Nanobody variants against urease subunit gamma

How does a nanobody hold on to a surface where charged and oily side chains lie side by side? This largely helical site on urease subunit gamma poses that problem: covering a nonpolar patch is favorable, but stripping water from a nearby charge is costly unless the binder supplies a partner. All structures and binding effects here are a prediction model's presumably sensible estimates, and none has been measured.

Target sequence: MHLTVREEERIQLWAAAEMARRRLEKGVKLNYPEAIAVISDEILERAREGVIPMLTDMMEYGATILKREHVMVGVPDMLTILQVEALFPDGTKLVTVMNPIRD

Starting binder: EVQLVESGGGLVQPGGSLTLSCAASGSTSSIENVAWYRQAPGKKRELVAGIDSEDLTYYMDSVKGRFTISRDNAKNSVYLQMNSLRAEDTAVYYCAAGTSRFPHRYNYWGQGTLVTVSS

A model of the two together, with the target as the first chain:
């Protein structure tokens, strides 16, 4: 099976996010790239499913996925902006989440 | 392992109020997140509101200020208070619960309760 570059990147992102979620379930705090992977994967999946069809709602949702207690010290301050291009029911949009790890 | 039963749906006039209940039974101590979804005729299911085990809540813009999600741990129940109802709120409302700390990873779903808003 041959995948496009975008399809390969999506699968790699999913794998990174899944590994990070397993670590979090074991009580391991996430590092910076792991936090990005989890938040990005959640946004992409919710957009693809169409359960959060409005961009503004997705931007707010993106900040509810991880809390400060889920990540290593310093990660919230390093992750000031996260951007991911997501496929919504009405087309592809850029989702921008400011300070996604707030509590 | 967990069963969810919604109740409280019905017919209501525009501007009216309705309270939906989601009663959980079974292995309820493992529940981390609960959410309400709705699906209007001919539309895709959409998230309405959610609540986590620490009572942090989240609402879609279309319902903010009108709907309130709450939890009663003693009764293993989650509620959706719906005020100032509009015709566009007409839908089947579903309760969903998950055992993952990540929102929107729901393993259990109720059967739905119909809310109709019409003159």
């Amino acid at each position: 099976m041959h995948l496009t570059v975008r399809e390969e990147e999506r699968i790699q992102l999913w794998a990174a996010a899944e590994m990070a979620r397993r670590r979090l379930e074991k009580g391991v705090k996430l590092n910076y790239p792991e936090a990005i992977a989890v938040i990005s994967d959640e946004i992409l999946e919710r957009a693809r499913e169409g359960v959060i069809p409005m961009l503004t709602d997705m931007m707010e949702y993106g900040a509810t996925i991880l809390k400060r207690e889920h990540v290593m010290v310093g990660v919230p301050d390093m992750l000031t902006i996260l951007q991911v291009e997501a496929l919504f029911p009405d087309g592809t949009k850029l989702v921008t989440v400011m300070n996604p790890i707030r509590d | 392992e967990v069963q969810l039963v919604e109740s409280g749906g019905g017919l209501v006039q525009p501007g009216g109020s309705l309270t939906l209940s989601c009663a959980a039974s079974g292995s309820t101590s493992s529940i981390e997140n609960v959410a309400w979804y709705r699906q209007a005729p001919g539309k895709k299911r959409e998230l309405v509101a959610g609540i986590d085990s620490e009572d942090l809540t989240y609402y879609m813009d279309s319902v903010k200020g009108r709907f309130t999600i709450s939890r009663d741990n003693a009764k293993n129940s989650v509620y959706l208070q719906m005020n100032s109802l509009r015709a566009e709120d007409t839908a089947v409302y579903y309760c969903a619960a998950g055992t993952s700390r990540f929102p929107h990873r729901y393993n259990y779903w109720g059967q739905g309760t119909l809310v109709t808003v019409s003159s």

Residues are numbered sequentially along each chain, without an antibody numbering scheme. Each round makes its swaps in the incumbent, the best binder so far.

Round 1. What does Asp52Glu + Arg105His do? In the binder's CDR2 loop, Asp52 forms a salt bridge with target Lys67, while Arg105 in CDR3 lies against the similarly charged target Arg21. Result: The variant scores far below the incumbent and has no reliable pose. Lengthening the acid may upset the salt bridge, but either swap could be responsible.

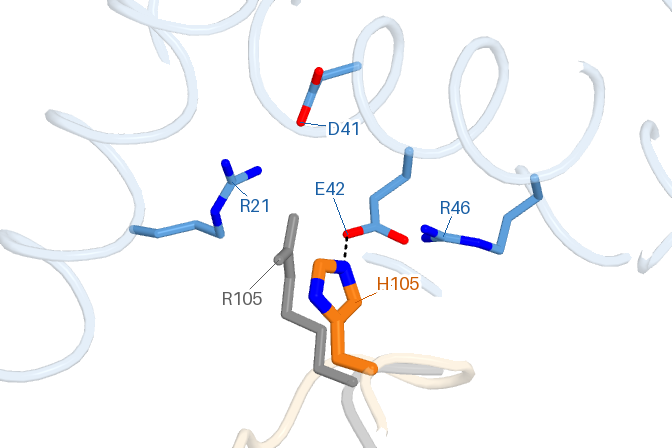
Arg105His near target Arg21, Asp41, Glu42 and Arg46, with the old side chain gray, the new one orange and target residues blue. Here and below, any dashes link polar atoms that lie close in one sampled model; the text follows the consensus of the predictions, so the two can differ.

Round 2. How does Tyr58Gln + Phe102Tyr fare? Binder Tyr58 in CDR2 rests on target Tyr61 and Thr64, and Phe102 in CDR3 contacts target Arg21, Leu24 and Val38. Result: The pair comes out far behind in the prediction, with no dependable placement on the target. Polar glutamine may cover the target's tyrosine poorly, though this round cannot separate the two changes.

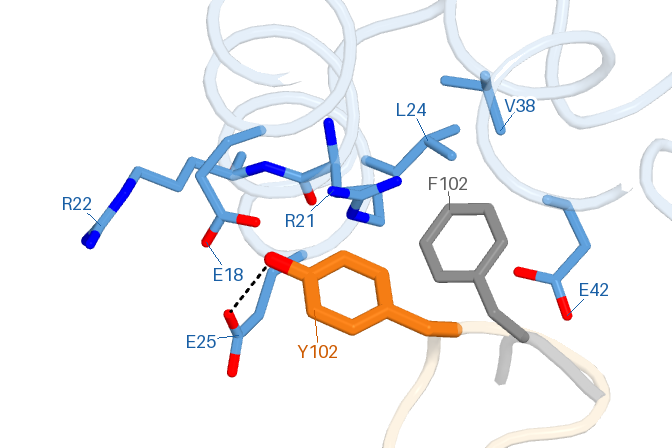
Phe102Tyr among target residues including Arg21, Leu24, Glu25 and Val38.

Round 3. What follows from Leu56Ile + Phe102Leu? Binder Leu56 in CDR2 leans on target Lys67, and the binder's Phe102 ring meets target Arg21, Leu24 and Val38. Result: The variant scores about level with the incumbent, which stays. Ile56 only grazes target Lys67 and Asp103, Leu102 retains target Arg21 and Leu24, and binder Pro103 settles against target Ile65. An aromatic ring seems dispensable at position 102.

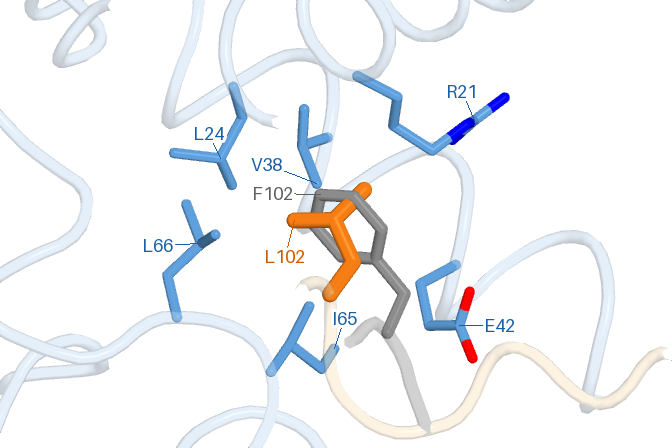
Phe102Leu with target residues including Arg21, Leu24, Val38 and Ile65.

Round 4. What happens with Leu56Phe + Ser100Tyr? Binder Leu56 contacts target Lys67, while Ser100 in CDR3 just brushes target Glu25. Result: This design is predicted to bind far more weakly, and its position is uncertain. One or both of the added rings may crowd the interface.

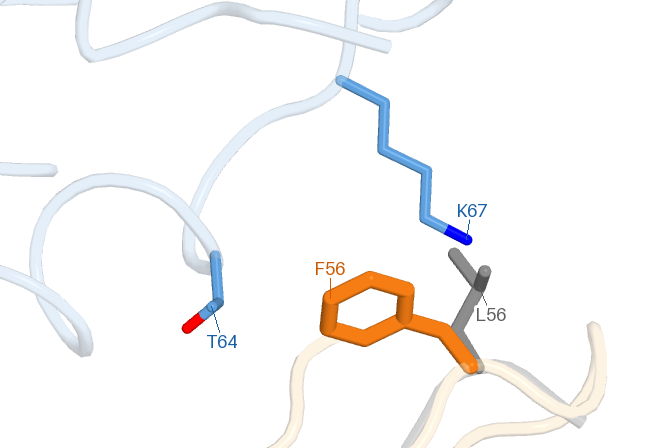
Leu56Phe beside target Thr64 and Lys67, with the variant laid onto the earlier design's pose.

Round 5. Where does Phe102Tyr + Pro103Thr rank? Binder Phe102 sits against target Arg21, Leu24 and Val38, and its neighbor Pro103 lightly touches target Thr64 and Ile65. Result: The prediction is essentially unchanged, and neither swap is kept. Tyr102 contacts target Arg21, Leu24, Glu25 and His70, while Thr103 meets target Arg21 and hydrogen-bonds to target Glu42. Binder Leu56 gains target Thr64, but binder Arg105 stops packing against target Arg21. The new arrangement appears to be an even trade.

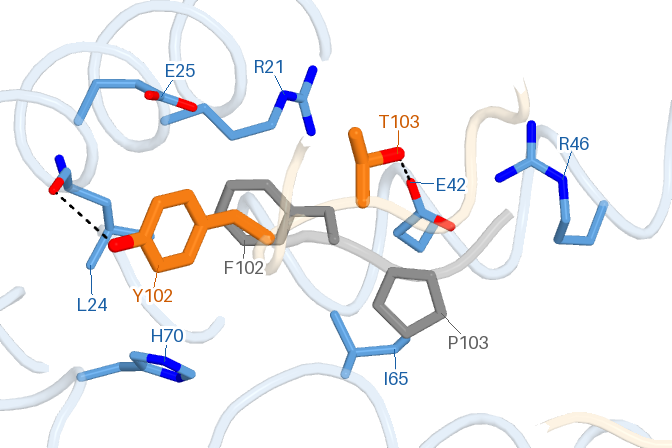
Phe102Tyr + Pro103Thr with target residues including Arg21, Glu25, Glu42 and His70.

Round 6. What does Tyr58Ser do alone? The binder ring being replaced lies on target Tyr61 and Thr64. Result: Serine scores below the incumbent and yields no trustworthy pose. A small polar side chain probably leaves this stretch of helix uncovered.

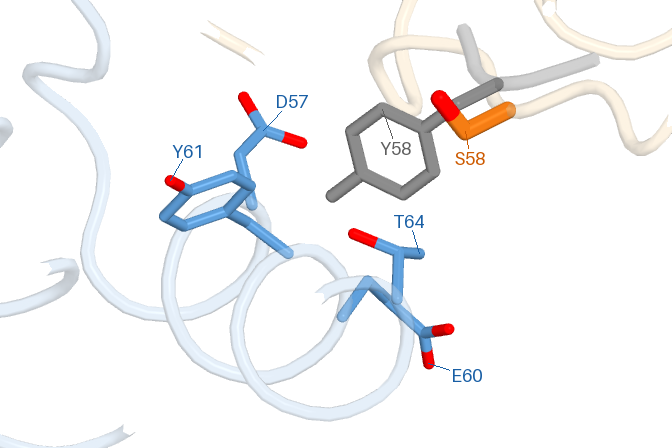
Tyr58Ser opposite target Asp57, Glu60, Tyr61 and Thr64.

Round 7. How does Asp52Glu + Ser100Asp compare? Binder Asp52 pairs with target Lys67, and binder Ser100 skims target Glu25. Result: Predicted binding is far weaker, with no settled complex. Both designs carrying Glu52 have fallen far behind, which casts suspicion on the longer acid, although repulsion between Asp100 and target Glu25 could also contribute.

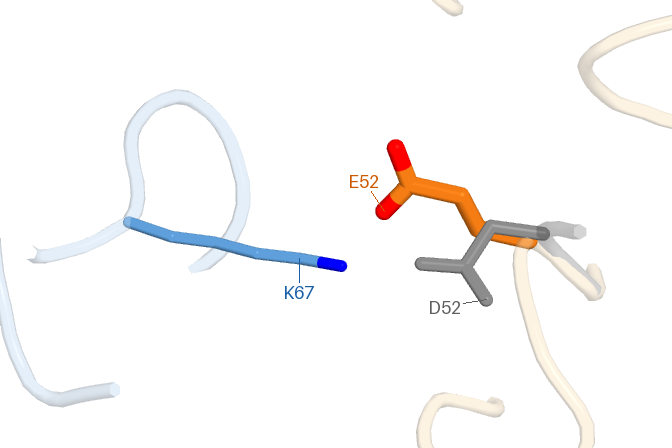
Asp52Glu beside target Lys67, with the variant laid onto the earlier design's pose.

Round 8. What comes of Arg101Trp + His104Leu? In CDR3, Arg101 makes glancing contact with target His70, and His104 rests on target Tyr61. Result: The variant lands far below the incumbent and cannot be placed with confidence. Two hydrophobic replacements might reshape the loop, but there are no reliable contacts to show the cause.

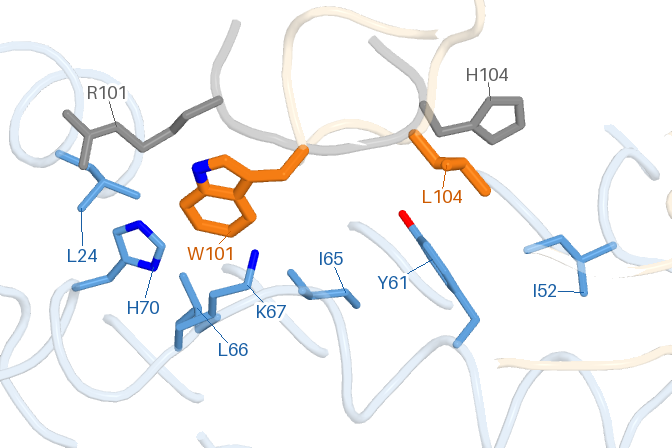
Arg101Trp + His104Leu with target residues including Leu24, Tyr61, Ile65 and His70.

Round 9. What is the effect of Phe102Gln? It replaces the binder ring that meets target Arg21, Leu24 and Val38. Result: The two designs score about the same, so the incumbent remains. Gln102 still contacts target Arg21 and Leu24 and adds a hydrogen bond to that arginine. Binder Pro103 and His104 pick up target His70 and Thr64, respectively. These gains plausibly offset the loss of the ring.

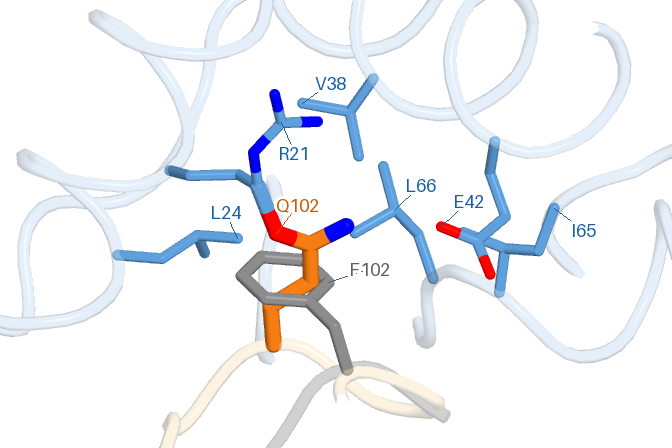
Phe102Gln among target residues including Arg21, Leu24, Val38 and Glu42.

Round 10. How does Tyr58Leu fare? The binder's tyrosine lies against target Tyr61 and Thr64. Result: Leucine is predicted to bind more tightly, and this design becomes the incumbent. Leu58 keeps both contacts and adds target Glu60, while binder Arg101 gains a hydrogen bond to the backbone of target Leu24. Alongside the serine and glutamine variants, this suggests that the helix prefers nonpolar cover and that leucine fits it better than a large ring.

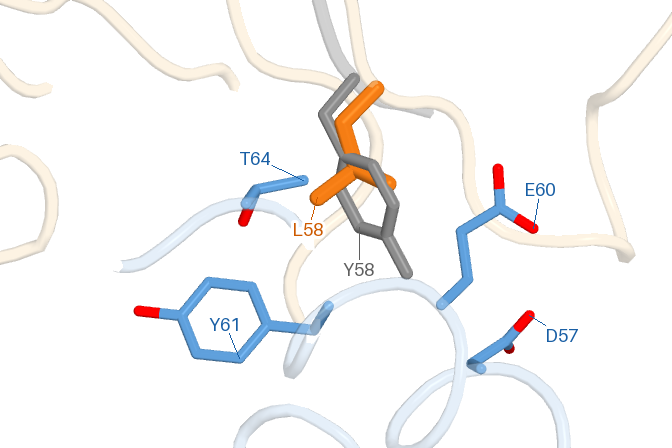
Tyr58Leu opposite target Asp57, Glu60, Tyr61 and Thr64.

Round 11. What does Glu54Asp + Thr99Asn do? Glu54 in CDR2 forms a salt bridge with target Lys67 but also lies near the negative target Glu69, and Thr99 in CDR3 has no consistent partner. Result: The pair comes out ahead in the prediction, and both swaps are carried forward. Asp54 has the same bridge and the same acidic neighbor, and Asn99 makes no lasting target contact. The contacts do not explain the gain or assign it to either swap.

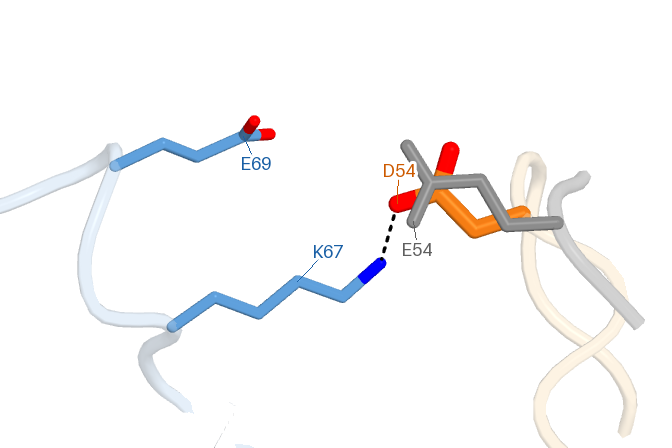
Glu54Asp beside target Lys67 and Glu69.

Round 12. What happens with Ser100Ile + His104Ala? In the incumbent, Ser100 has no regular contact with the target, and His104 lies on target Tyr61. Result: It is roughly a tie, and the swaps are set aside. Ile100 finds no steady partner, and Ala104 only brushes target Arg46. The histidine's packing apparently contributes little in this design.

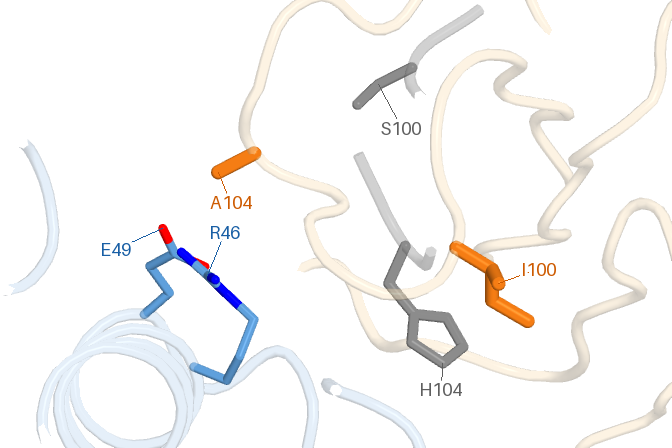
Ser100Ile + His104Ala with target Arg46 and Glu49, the old binder laid onto the new pose.

Round 13. Where does Asp52Asn + Ser100Phe rank? Binder Asp52 supplies a negative charge to target Lys67, while binder Ser100 has no stable contact. Result: The variant scores far below the incumbent, without a credible pose. Asparagine is close to aspartate in size but neutral, so losing the salt bridge is a likely cause, though the bulky Phe100 may share the blame.

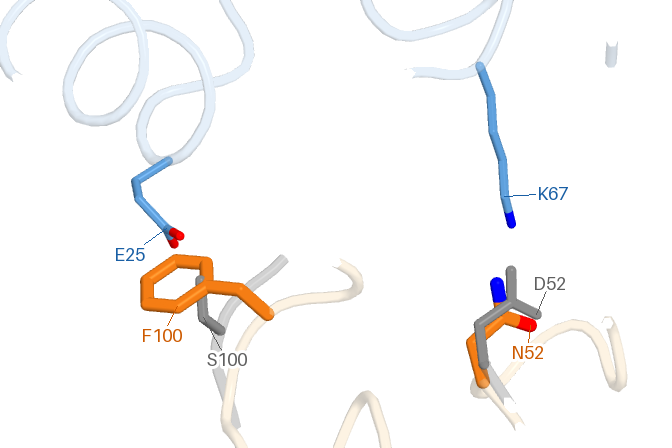
Asp52Asn + Ser100Phe with target Glu25 and Lys67, the variant laid onto the earlier design's pose.

Round 14. What does Pro103Leu change? This CDR3 proline only just reaches target Ile65. Result: Predicted binding holds about steady, and proline stays. Leu103 lies against target Tyr61, but that contact may merely compensate for the loop rigidity lost with proline.

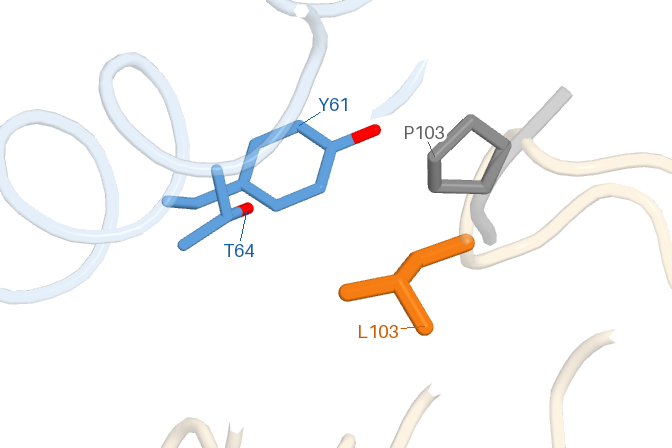
Pro103Leu near target Tyr61 and Thr64, with the old binder laid onto the new pose.

Round 15. How does Tyr59Asp + Phe102Asp compare? Tyr59 in CDR2 grazes target Glu60, and binder Phe102 now contacts target Arg21, Val38, Glu42 and Ile65. Result: The design falls far behind in the prediction, and no convincing complex emerges. Each new acid could face a target glutamate, and Asp102 would put a charge on partly nonpolar surface, so either swap may be costly.

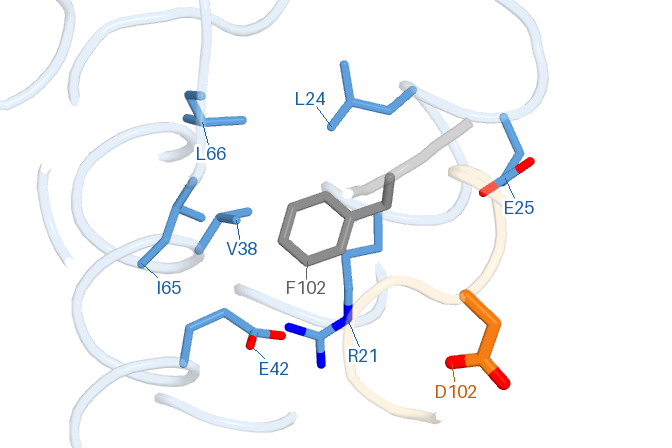
Phe102Asp with target residues including Arg21, Val38, Glu42 and Ile65, the variant laid onto the earlier design's pose.

Round 16. What follows from Tyr59Asn + His104Val? Binder Tyr59 lightly touches target Glu60, and binder His104 sits on target Tyr61. Result: The variant is predicted to bind more weakly. Asn59 has no steady partner, and Val104 merely skims target Glu42, Arg46 and Tyr61. Binder Phe102 gains target His70, and binder Pro103 gains target Arg21, whose charge is no longer close to binder Arg105. Since alanine at 104 is tolerated in round 12, lost histidine packing seems an incomplete explanation; valine's branching or the missing tyrosine may matter.

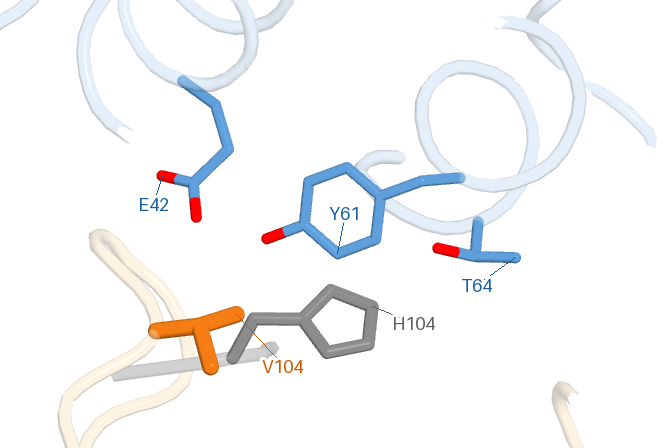
His104Val near target Glu42, Tyr61 and Thr64.

Round 17. What comes of Leu56Asn + Phe102Leu? Binder Leu56 now only brushes target Lys67 and Asp103, while binder Phe102 meets target Arg21, Val38, Glu42 and Ile65. Result: This pair scores above the incumbent and replaces it. Asn56 keeps the same faint contacts, and Leu102 lies against target Arg21 and Glu25. Binder Leu47 gains packing with target Tyr61, as does binder Asp52 with target Lys67, and a backbone hydrogen bond links binder Ser100 to target His70. The whole interface may seat better, but neither swap can take sole credit.

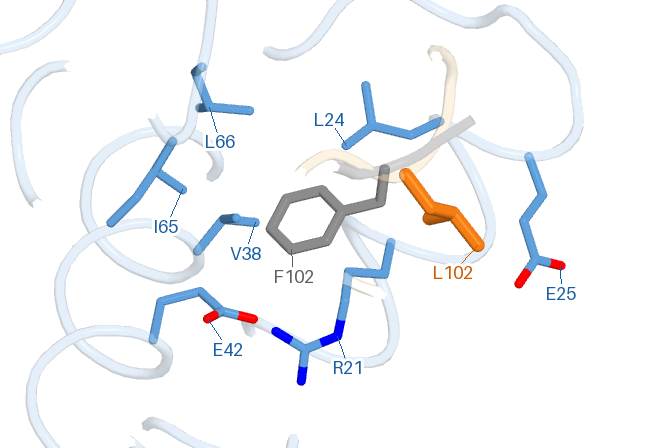
Phe102Leu among target residues including Arg21, Glu25, Val38 and Glu42.

Round 18. What is the effect of Leu102Gln? The binder's leucine rests on target Arg21 and Glu25. Result: Glutamine comes out behind in the prediction. It keeps both contacts and adds a hydrogen bond to the backbone of target Arg21, which may not repay the cost of taking an amide out of water. Glutamine matches phenylalanine in round 9, so leucine may simply set a higher standard in this design.

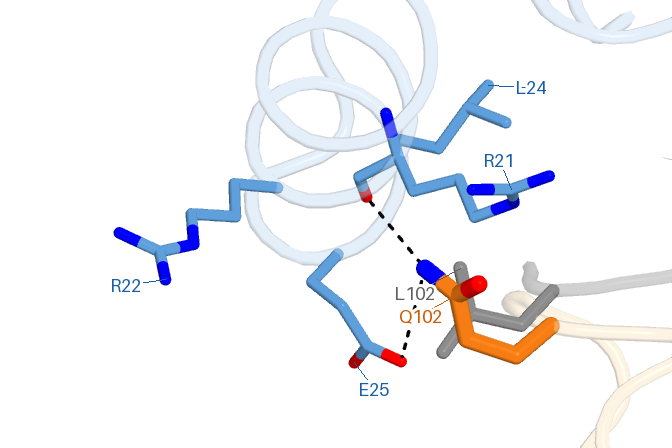
Leu102Gln beside target Arg21, Arg22, Leu24 and Glu25.

Round 19. How does Asp52Thr fare? Binder Asp52 both lies against target Lys67 and forms a salt bridge with it. Result: Threonine is predicted to bind far more weakly. Thr52 scarcely reaches the lysine, binder Leu47 loses target Tyr61, and binder Ser100 and Arg101 lose their hydrogen bonds to target His70 and the target Glu25 backbone. This single swap suggests that the salt bridge helps position the wider interface, consistent with every other replacement of Asp52.

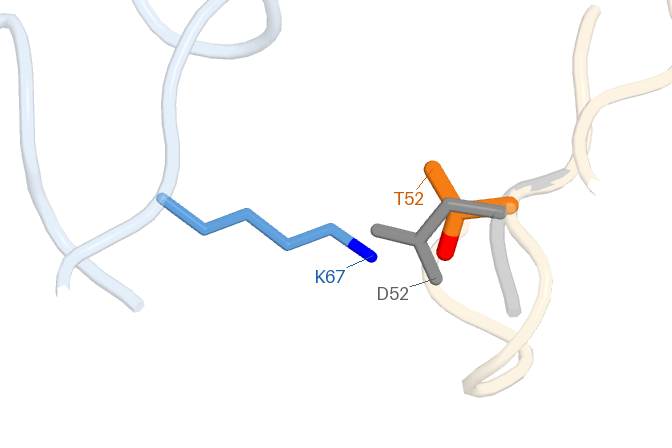
Asp52Thr beside target Lys67.

The best design overall is the incumbent from round 17, carrying Glu54Asp + Leu56Asn + Tyr58Leu + Thr99Asn + Phe102Leu. It scores far above the starting binder, and its interface is predicted with confidence.

Final binder: EVQLVESGGGLVQPGGSLTLSCAASGSTSSIENVAWYRQAPGKKRELVAGIDSDDNTLYMDSVKGRFTISRDNAKNSVYLQMNSLRAEDTAVYYCAAGNSRLPHRYNYWGQGTLVTVSS

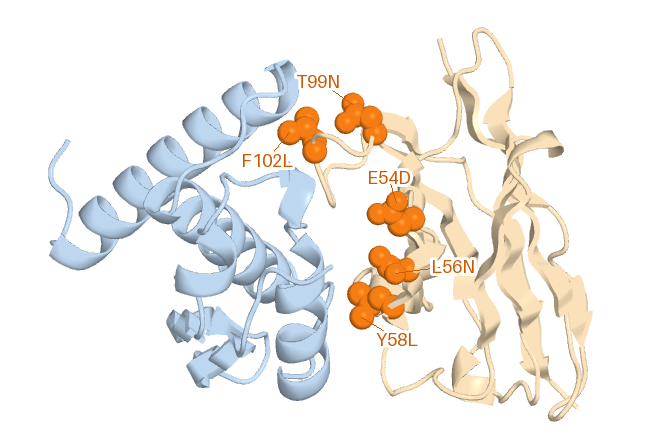
The whole final complex, with the target pale blue, the binder pale orange and side chains that differ from the start as orange spheres.

What does this target want from a binder? The predictions favor short acids at binder positions 52 and 54, both paired with target Lys67. The case is strongest for Asp52, since Asp54 arrives only together with Asn99. They also favor medium-sized nonpolar side chains on the helices: Leu58 against target Glu60, Tyr61 and Thr64, and Leu102, in a design that also carries Asn56, against target Arg21 and Glu25.

In the modelled complex, the rest of CDR3 adds hydrogen bonds and packing around target Glu25, Thr64, Ile65 and His70, though binder positions 100, 103 and 104 accept some substitutions. The framework contributes contacts that no swap tests: Leu47 pairs its backbone with that of target Val51, Met60 and Asp61 lie on target Asp57, and Lys64 forms a salt bridge with target Glu60.

The predictions argue against replacing binder Asp52, putting serine at 58, or trading Leu102 for glutamine. On the weaker evidence of paired swaps, they also discourage glutamine at 58, replacing Tyr59, new acids at 100 or 102, and large aromatic rings at 56, 100 or 101.